# Mutating a minibinder against immunity protein Imm1

The target is immunity protein Imm1 from Anaerolineae.

Target sequence: MLVLATWPPMAIITEPSKEHIKAAIHALDNETHLGLSLFQADEKSEREERIVVMGGERVYAAYWPTSAEEPSFYLRDNSADTLAQVLINYGDQGELAYPAQETVEQEIALEEILYFMRHRRISAYGAWVPYETT

Starting binder: MKKIDYKKLKKEVIEVVLDVINELFSGDEEEVTFTITLSDGSRYIVEAQRVKLDDGNTLIGLAIKRMDGKLVFFFVFLKNKKGEFKLLNQAPSQ

Co-folded model of the target and the binder:
């Protein structure tokens, strides 16, 4: 079962609709609406498969697979200014600066989440880039 | 500047909240707000929501805030029918 969670304000929506996802993405403002996650609610999962999106006009988005042996991914925008940074609000822990190329516009994150909801995998031809692992 | 050990803070917050959460949801409430006091005397606001699932399990969302309302942690737990908790989601993770 898929679950949409937002914070803050907190909301937990089981089996979210496309409209729930769109509203949650568009509400992100890096100030009063900091983040959302879409994850599998499964007692027996080896690890939680999830997409996390944080930010405002531009967002940082990451995907974590169920298997620890598979890479995690993030959304990249190679058209963004290579010298620009985007501040992402992490609440009490403060703001973290991300290279603008490691963030995307909300609509790109929305498209990729909707793809995941339909196919139960991230797109092979989308903007997803693997984290380098050691 | 303060050195906050967020890993230690997270562990104690989870322990304290999970000790009381079942009692706080004993009625029909789907949402509760309360405060906790940690071993060092620090206080936090806990905003909690539960969502009962068709399979008898329960999702429990927890927003942990400073007294001024700034978000410190967000958790989603799955509580099974035996009363055991599994952390499904947390943020911010750093």
């Amino acid at each position: 079962m898929l679950v949409l969670a937002t914070w803050p304000p907190m909301a937990i929506i089981t089996e979210p609709s496309k409209e729930h996802i769109k509203a949650a993405i568009h509400a992100l403002d890096n100030e009063t609406h900091l983040g959302l996650s879409l994850f599998q609610a499964d007692e027996k999962s080896e690890r939680e498969e999830r997409i996390v999106v944080m930010g405002g006009e531009r967002v940082y988005a990451a995907y974590w697979p169920t298997s620890a042996e598979e890479p995690s991914f993030y959304l990249r925008d190679n058209s963004a200014d290579t010298l620009a940074q985007v501040l992402i609000n992490y609440g009490d822990q403060g703001e973290l600066a991300y290279p603008a190329q490691e963030t995307v516009e909300q609509e790109i994150a929305l498209e990729e989440i909707l793809y995941f909801m339909r196919h139960r995998r991230i797109s092979a031809y989308g903007a997803w880039v693997p984290y380098e692992t050691t | 500047m303060k050195k906050i050990d967020y890993k230690k803070l997270k562990k104690e917050v989870i322990e304290v909240v999970l000790d009381v959460i079942n009692e706080l949801f004993s009625g029909d409430e789907e949402e509760v707000t309360f405060t906790i006091t940690l071993s060092d005397g620090s206080r936090y606001i806990v905003e909690a929501q539960r969502v009962k699932l068709d399979d008898g399990n329960t999702l429990i969302g927890l927003a942990i805030k400073r007294m001024d309302g700034k978000l410190v942690f967000f958790f989603v737990f799955l509580k099974n029918k035996k009363g055991e908790f599994k952390l499904l989601n947390q943020a911010p993770s750093q």

Every structure and binding effect here comes from a prediction model, so each is a plausible estimate rather than a measurement.

## Step 1

What do the binder mutations M1H and N89F do? Binder M1 has no stable contact, while N89 hydrogen-bonds to target S37 and lies against F39.

Result: Predicted affinity increases, and this design becomes the parent. F89 nestles among target W7, S37, F39, R50 and V52. Since H1 stays unengaged, covering this largely hydrophobic patch is the likely benefit, though the mutations are not tested separately.

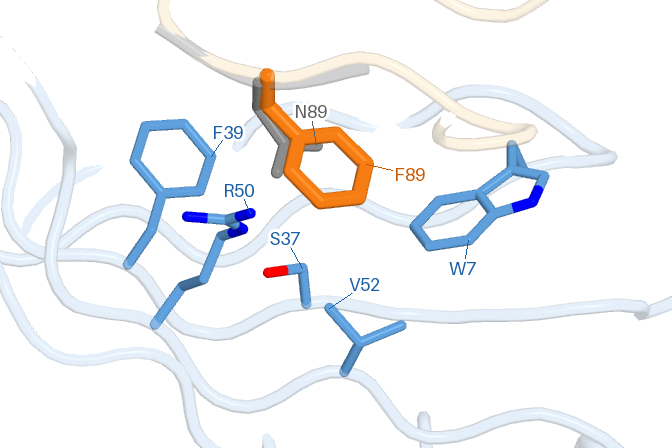
N89F (old side chain gray, new orange) with target W7, S37, F39, R50 and V52 in blue. These views use one predicted model apiece and draw its polar contacts as dashes; the text follows the consensus of the predictions, so the two can differ.

## Step 2

How do I4L, Y6F, E47L and L87A fare? Binder Y6 hydrogen-bonds to target D92 and touches Q93, while I4, E47 and L87 graze target D92, M10 and E48, respectively.

Result: The design ranks far worse. L47 meets target M10, but binder Q49 loses its hydrogen bond there. F6 lacks the hydroxyl that held target D92, a plausible cost.

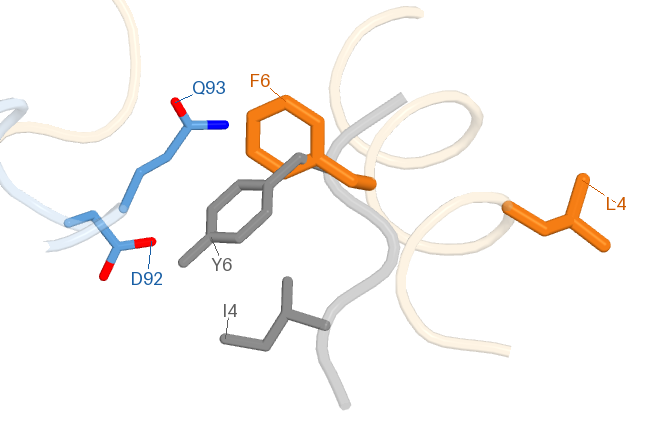
Y6F and I4L with target D92 and Q93.

## Step 3

Binder I4 brushes target D92, and K70 rests on target G91 and D92. What follows from I4E and K70Q?

Result: Predicted binding is about the same, so the parent stays. E4 makes no lasting contact and Q70 keeps the lysine's partners, suggesting that positive charge is dispensable at 70.

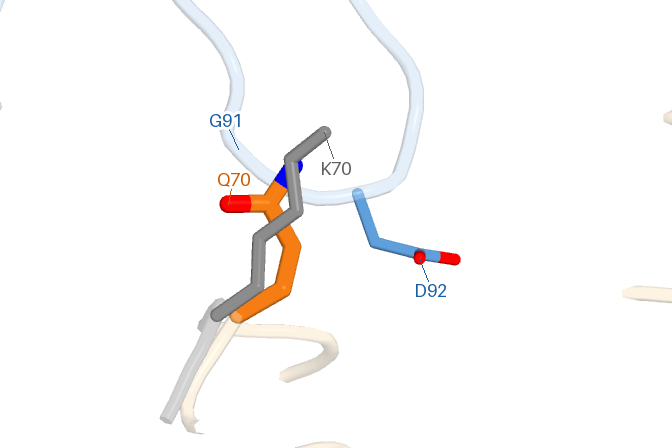
K70Q with target G91 and D92.

## Step 4

What happens with Y6N and L88R? Binder Y6 holds target D92, and L88 lies against target F39, A41 and E48.

Result: Predicted affinity decreases. N6 lets go of target D92. R88 forms a salt bridge with target E48 and hydrogen bonds to the D42 and S45 backbone, but binder K86 loses those same interactions, so the arginine seems merely to displace it.

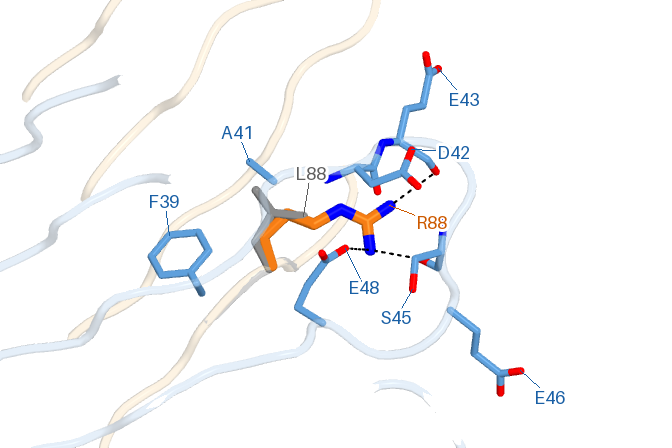
L88R with target F39, D42, S45 and E48.

## Step 5

Binder K70 leans on target G91 and D92, while F89 covers the patch around target F39. How do K70M and F89L compare?

Result: The ranking hardly moves, and the parent is kept. M70 preserves the loop contacts, L89 retains only target S37 and F39, and binder K86 adds a hydrogen bond to target S45. A smaller hydrophobic residue may suffice at 89.

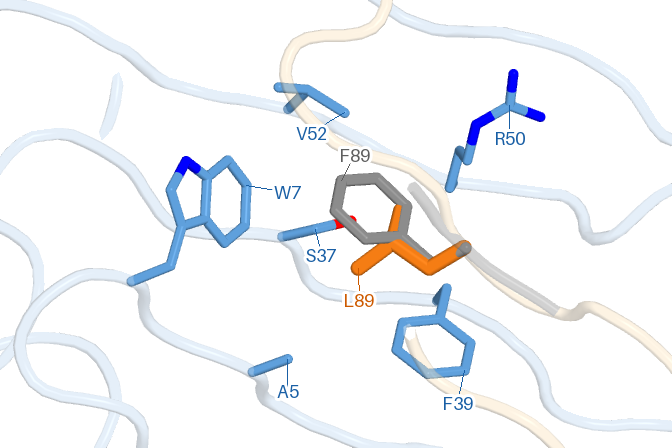
F89L with target W7, S37, F39, R50 and V52.

## Step 6

On binder strand 4, V72 touches target D92 and N80 hydrogen-bonds to target E43. What do V72R and N80Y bring?

Result: Predicted binding is much weaker. The binder shifts, Y80 disengages, and Y6 loses target D92, although R72 makes a backbone hydrogen bond with it. The long arginine may fit poorly in the original arrangement.

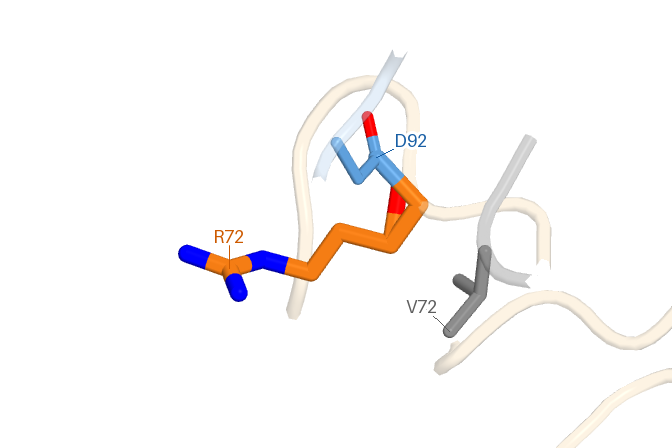
V72R with target D92.

## Step 7

What about Q49F, K86M, F89S and P92L? Binder Q49 hydrogen-bonds to the target M10 backbone, and K86 grips the target's D42–E48 loop. F89 covers the target F39 patch, and P92 meets target Y90 and Q93.

Result: This variant is far inferior by the score. It cannot be placed reliably on the target, so its contacts are unknown. Removing both the lysine's charge and the ring at 89 may strip away too much anchoring.

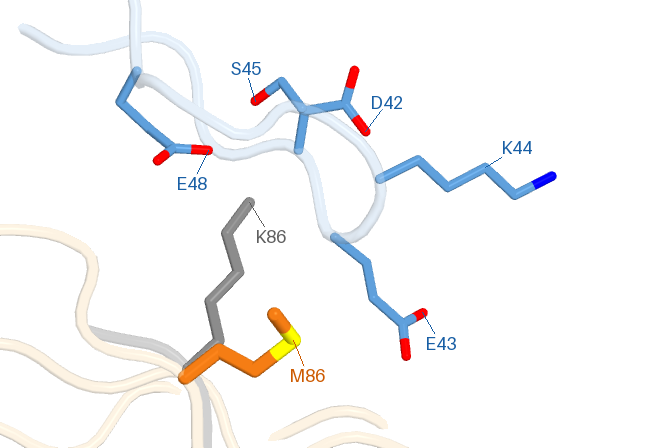
K86M, overlaid on the parent's pose, with target D42, E43, S45 and E48.

## Step 8

Binder N57 hydrogen-bonds to target E43, R66 pairs with target D92, L87 skims target E48, and P92 touches target Y90 and Q93. What is the effect of N57D, R66Q, L87E and P92G?

Result: Together they are expected to reduce affinity. D57 puts negative charge near target E43, Q66 loses the salt bridge, and neither E87 nor G92 holds a contact. Binder Y6 also loses its bond to the target D92 backbone. Poorer charge matching probably contributes.

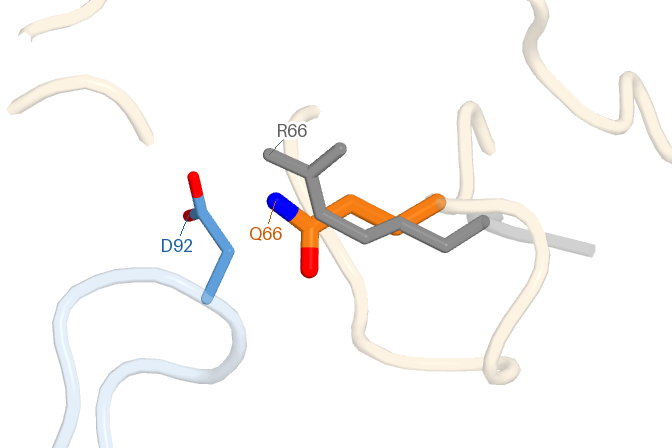
R66Q with target D92.

## Step 9

How do Q49L, A63Q, L71F and S93D fare? Binder Q49 and A63 touch target M10, with Q49 bonding to its backbone. L71 lies on target W7 and shares a backbone hydrogen bond with D92, while S93 has no regular partner.

Result: Predicted binding is stronger, making this the new parent. L49 spans target M10 and I12, Q63 adds target P8, and F71 adds target P8 and L34 while keeping its backbone bond. D93 forms a salt bridge with target R50. Broader packing and the charge pair may both help.

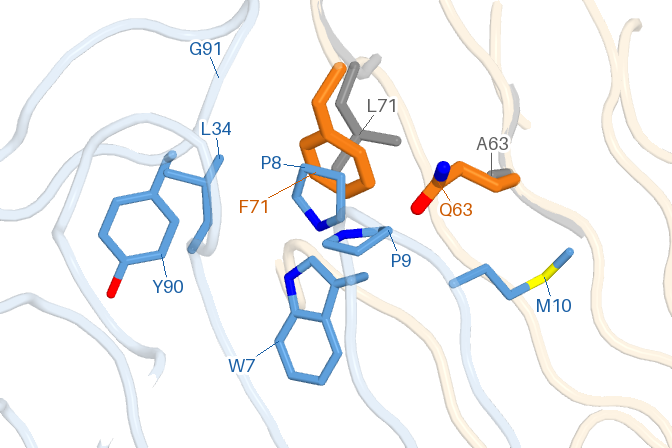
L71F and A63Q with target W7, P8, M10 and L34.

## Step 10

What do V51S, F71I, F74W and P92N do? Binder V51 touches target I12 and P92 touches target Y90. F71 covers target W7, P8 and L34, and F74 covers target A5, W7 and M10.

Result: Predicted affinity decreases sharply. S51 leaves target I12, I71 gives up target P8 and L34, W74 loses target M10, and N92 makes only glancing contacts. The hydrophobic center appears to loosen.

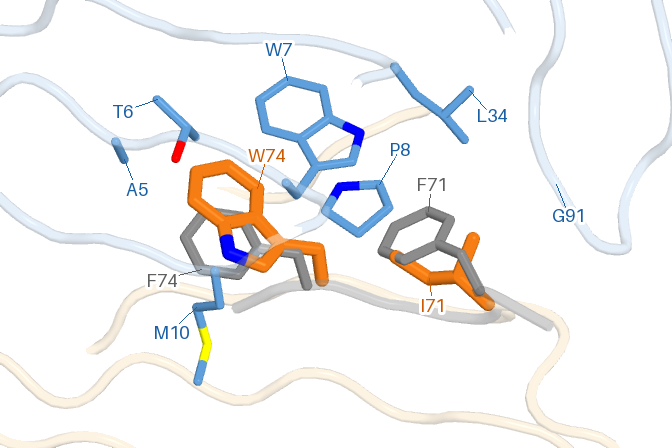
F74W and F71I with target A5, W7, P8, M10 and L34.

## Step 11

Binder G61 only just reaches target M10 and I12, and L78 rests on target E43. How do G61L and L78R compare?

Result: The pair ranks worse, even though L61 packs against target M10 and I12 and R78 forms a salt bridge with target E48. Binder V76, N80 and K86 lose contacts with target I12, E43 and D42, respectively, so the larger side chains may crowd their neighbors.

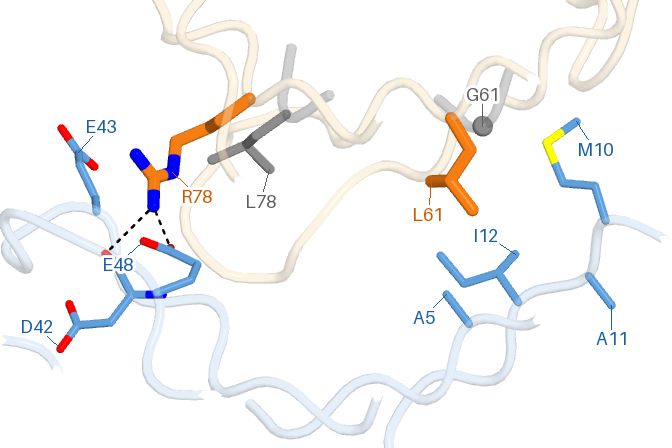
G61L and L78R with target M10, I12, E43 and E48.

## Step 12

What follows from I60S, L62A, F71M and N80Q? Binder I60 and L62 graze target I12 and M10, respectively. F71 covers target W7, P8 and L34, and N80 bonds to target E43.

Result: Predicted binding is weaker. M71 misses target L34. Binder N57 takes over the hydrogen bond to target E43, but D55 brings a like charge close. Shrinking residues 60 and 62 might also weaken the binder's own core.

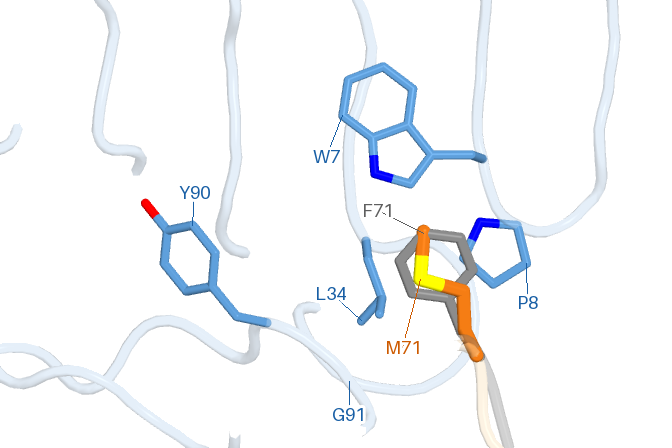
F71M with target W7, P8 and L34.

## Step 13

Binder Y6 bonds to target D92, L62 brushes target M10, A91 touches target W7, and P92 meets target Y90. What happens with Y6K, L62I, A91V and P92N?

Result: The design is inferior by the score. I62 and V91 keep similar contacts, N92 eases away from target Y90, and K6 finds no partner. Positive charge apparently cannot replace the tyrosine's hydrogen bonds.

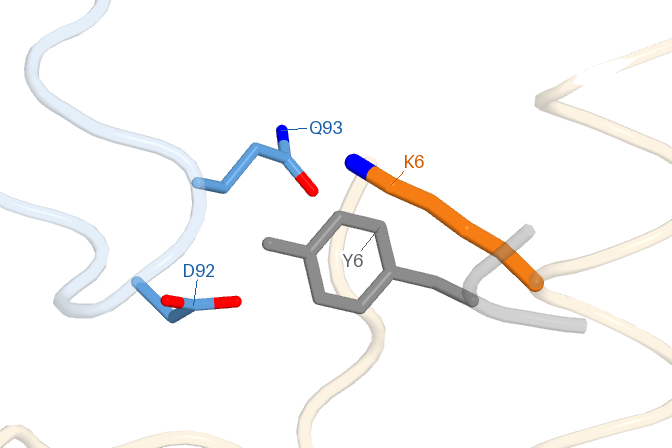
Y6K with target D92 and Q93.

## Step 14

What about E47K, F74M, L88I and A91L? Binder E47 skims target M10, F74 covers target A5, W7 and M10, L88 touches target F39 and E48, and A91 meets target W7.

Result: They are expected to reduce affinity greatly. K47 settles against target M10, and I88 and L91 keep their partners. M74 trades target A5 for I12, while binder V76 loses target I12 and F39, which suggests disturbed central packing.

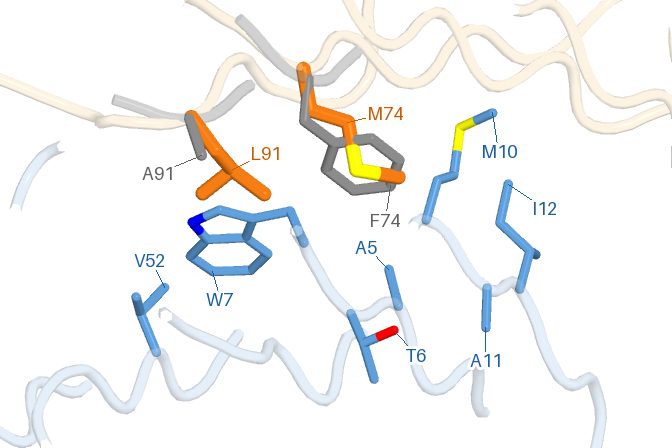
F74M and A91L with target A5, W7, M10 and I12.

## Step 15

Binder L53, V72 and A91 touch target M1, D92 and W7, respectively, and L62 grazes target M10. How do L53F, L62F, V72T and A91F fare?

Result: The variant ranks worse. F53 adds target T14 and F91 adds target M54 and Y90, while F62 and T72 change little. Binder V51 and V76 both lose target I12, perhaps because added bulk props the surfaces apart.

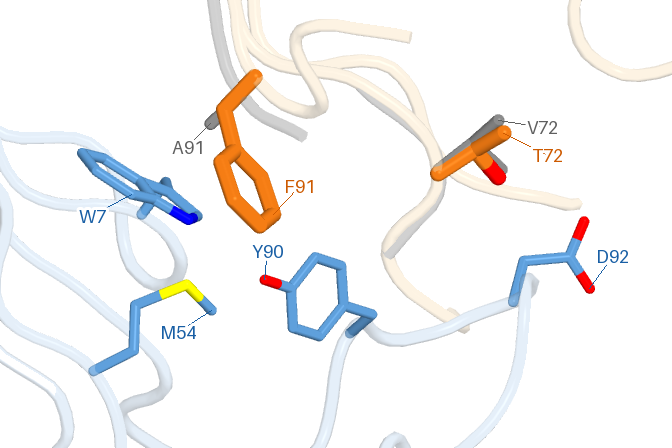
A91F and V72T with target W7, M54, Y90 and D92.

## Step 16

What do Y6H, R66N, V76W and F89W bring? Binder Y6 and R66 hold target D92, V76 touches target I12 and F39, and F89 covers the adjoining patch.

Result: Predicted binding is far weaker. H6 releases target D92, and N66 offers it a hydrogen bond in place of a salt bridge. W76 gains no partners, W89 loses target V52, and binder L88 loses target F39. A looser hold on D92 and oversized rings could both contribute.

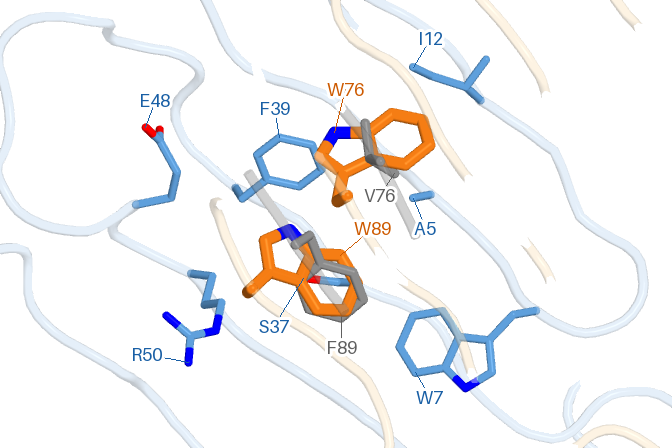
F89W and V76W with target W7, I12, S37, F39 and R50.

## Step 17

Binder helix residues E15 and V17 make no regular target contact, Q63 touches target P8 and M10, and Q94 brushes target Q93. What is the effect of E15K, V17T, Q63L and Q94N?

Result: Predicted affinity is essentially unchanged, and the parent stays. The mutated positions keep their contact patterns, and binder F71 adds target Y90. Position 63 seems to supply packing more than polarity.

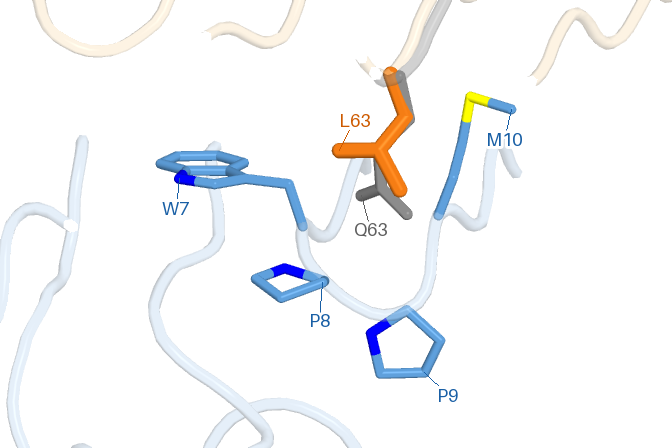
Q63L with target P8 and M10.

## Step 18

Binder N80 hydrogen-bonds to target E43, and P92 rests on target Y90. How do N80F and P92E compare?

Result: The design ranks about level with the parent, which is retained. F80 lies against target E43, now close to the like-charged binder D55, and E92 grazes target W64 and Y90. New contacts from binder D93 and Q94 to target Q93 and Y90 may offset the losses.

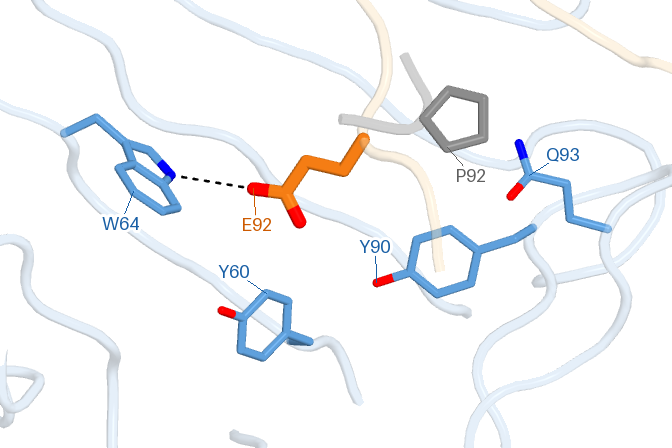
P92E with target W64, Y90 and Q93.

## What this target wants from a binder

The best design comes from step 9 and carries M1H, Q49L, A63Q, L71F, N89F and S93D. It ranks better than the start, and its interface is predicted with confidence.

Final binder: HKKIDYKKLKKEVIEVVLDVINELFSGDEEEVTFTITLSDGSRYIVEALRVKLDDGNTLIGLQIKRMDGKFVFFFVFLKNKKGEFKLLFQAPDQ

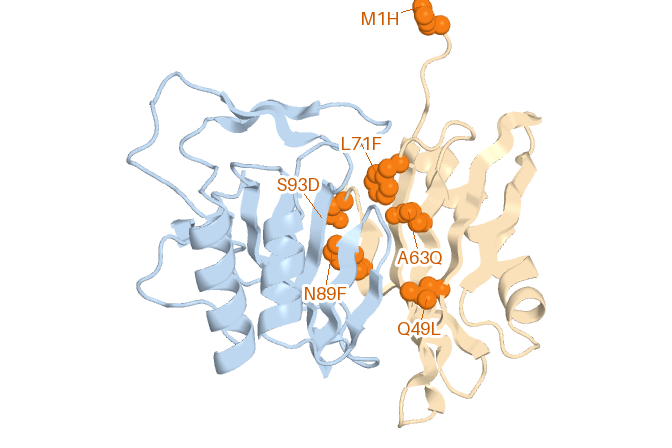
The final complex, with the target pale blue, the binder pale orange and side chains that differ from the start as orange spheres.

Because every step combines mutations, lessons about single positions are inferences. The predictions favor a closely fitted hydrophobic face over target W7, P8, M10, I12 and F39. The binder supplies phenylalanines at 71, 74 and 89, supported by L49, V51, V76, L88 and a small A91. Leucine appears tolerated at 89 and 63.

Around that face, they favor polar anchors. Binder Y6, R66 and the backbone of 71 hold target D92, binder K86 grips the acidic target loop from D42 to E48, and binder D93 pairs with target R50. Binder positions 70, 80 and 92 accept some variation.

The predictions disfavor designs that replace binder Y6, F71 or F74, remove the positive charge at 66 or 86, or put an acid at 57 beside target E43. They also disfavor added bulk at binder 61, 72, 76 and 91, and arginine at 78 or 88. A new contact seems to be worth little when it costs a neighboring residue its own.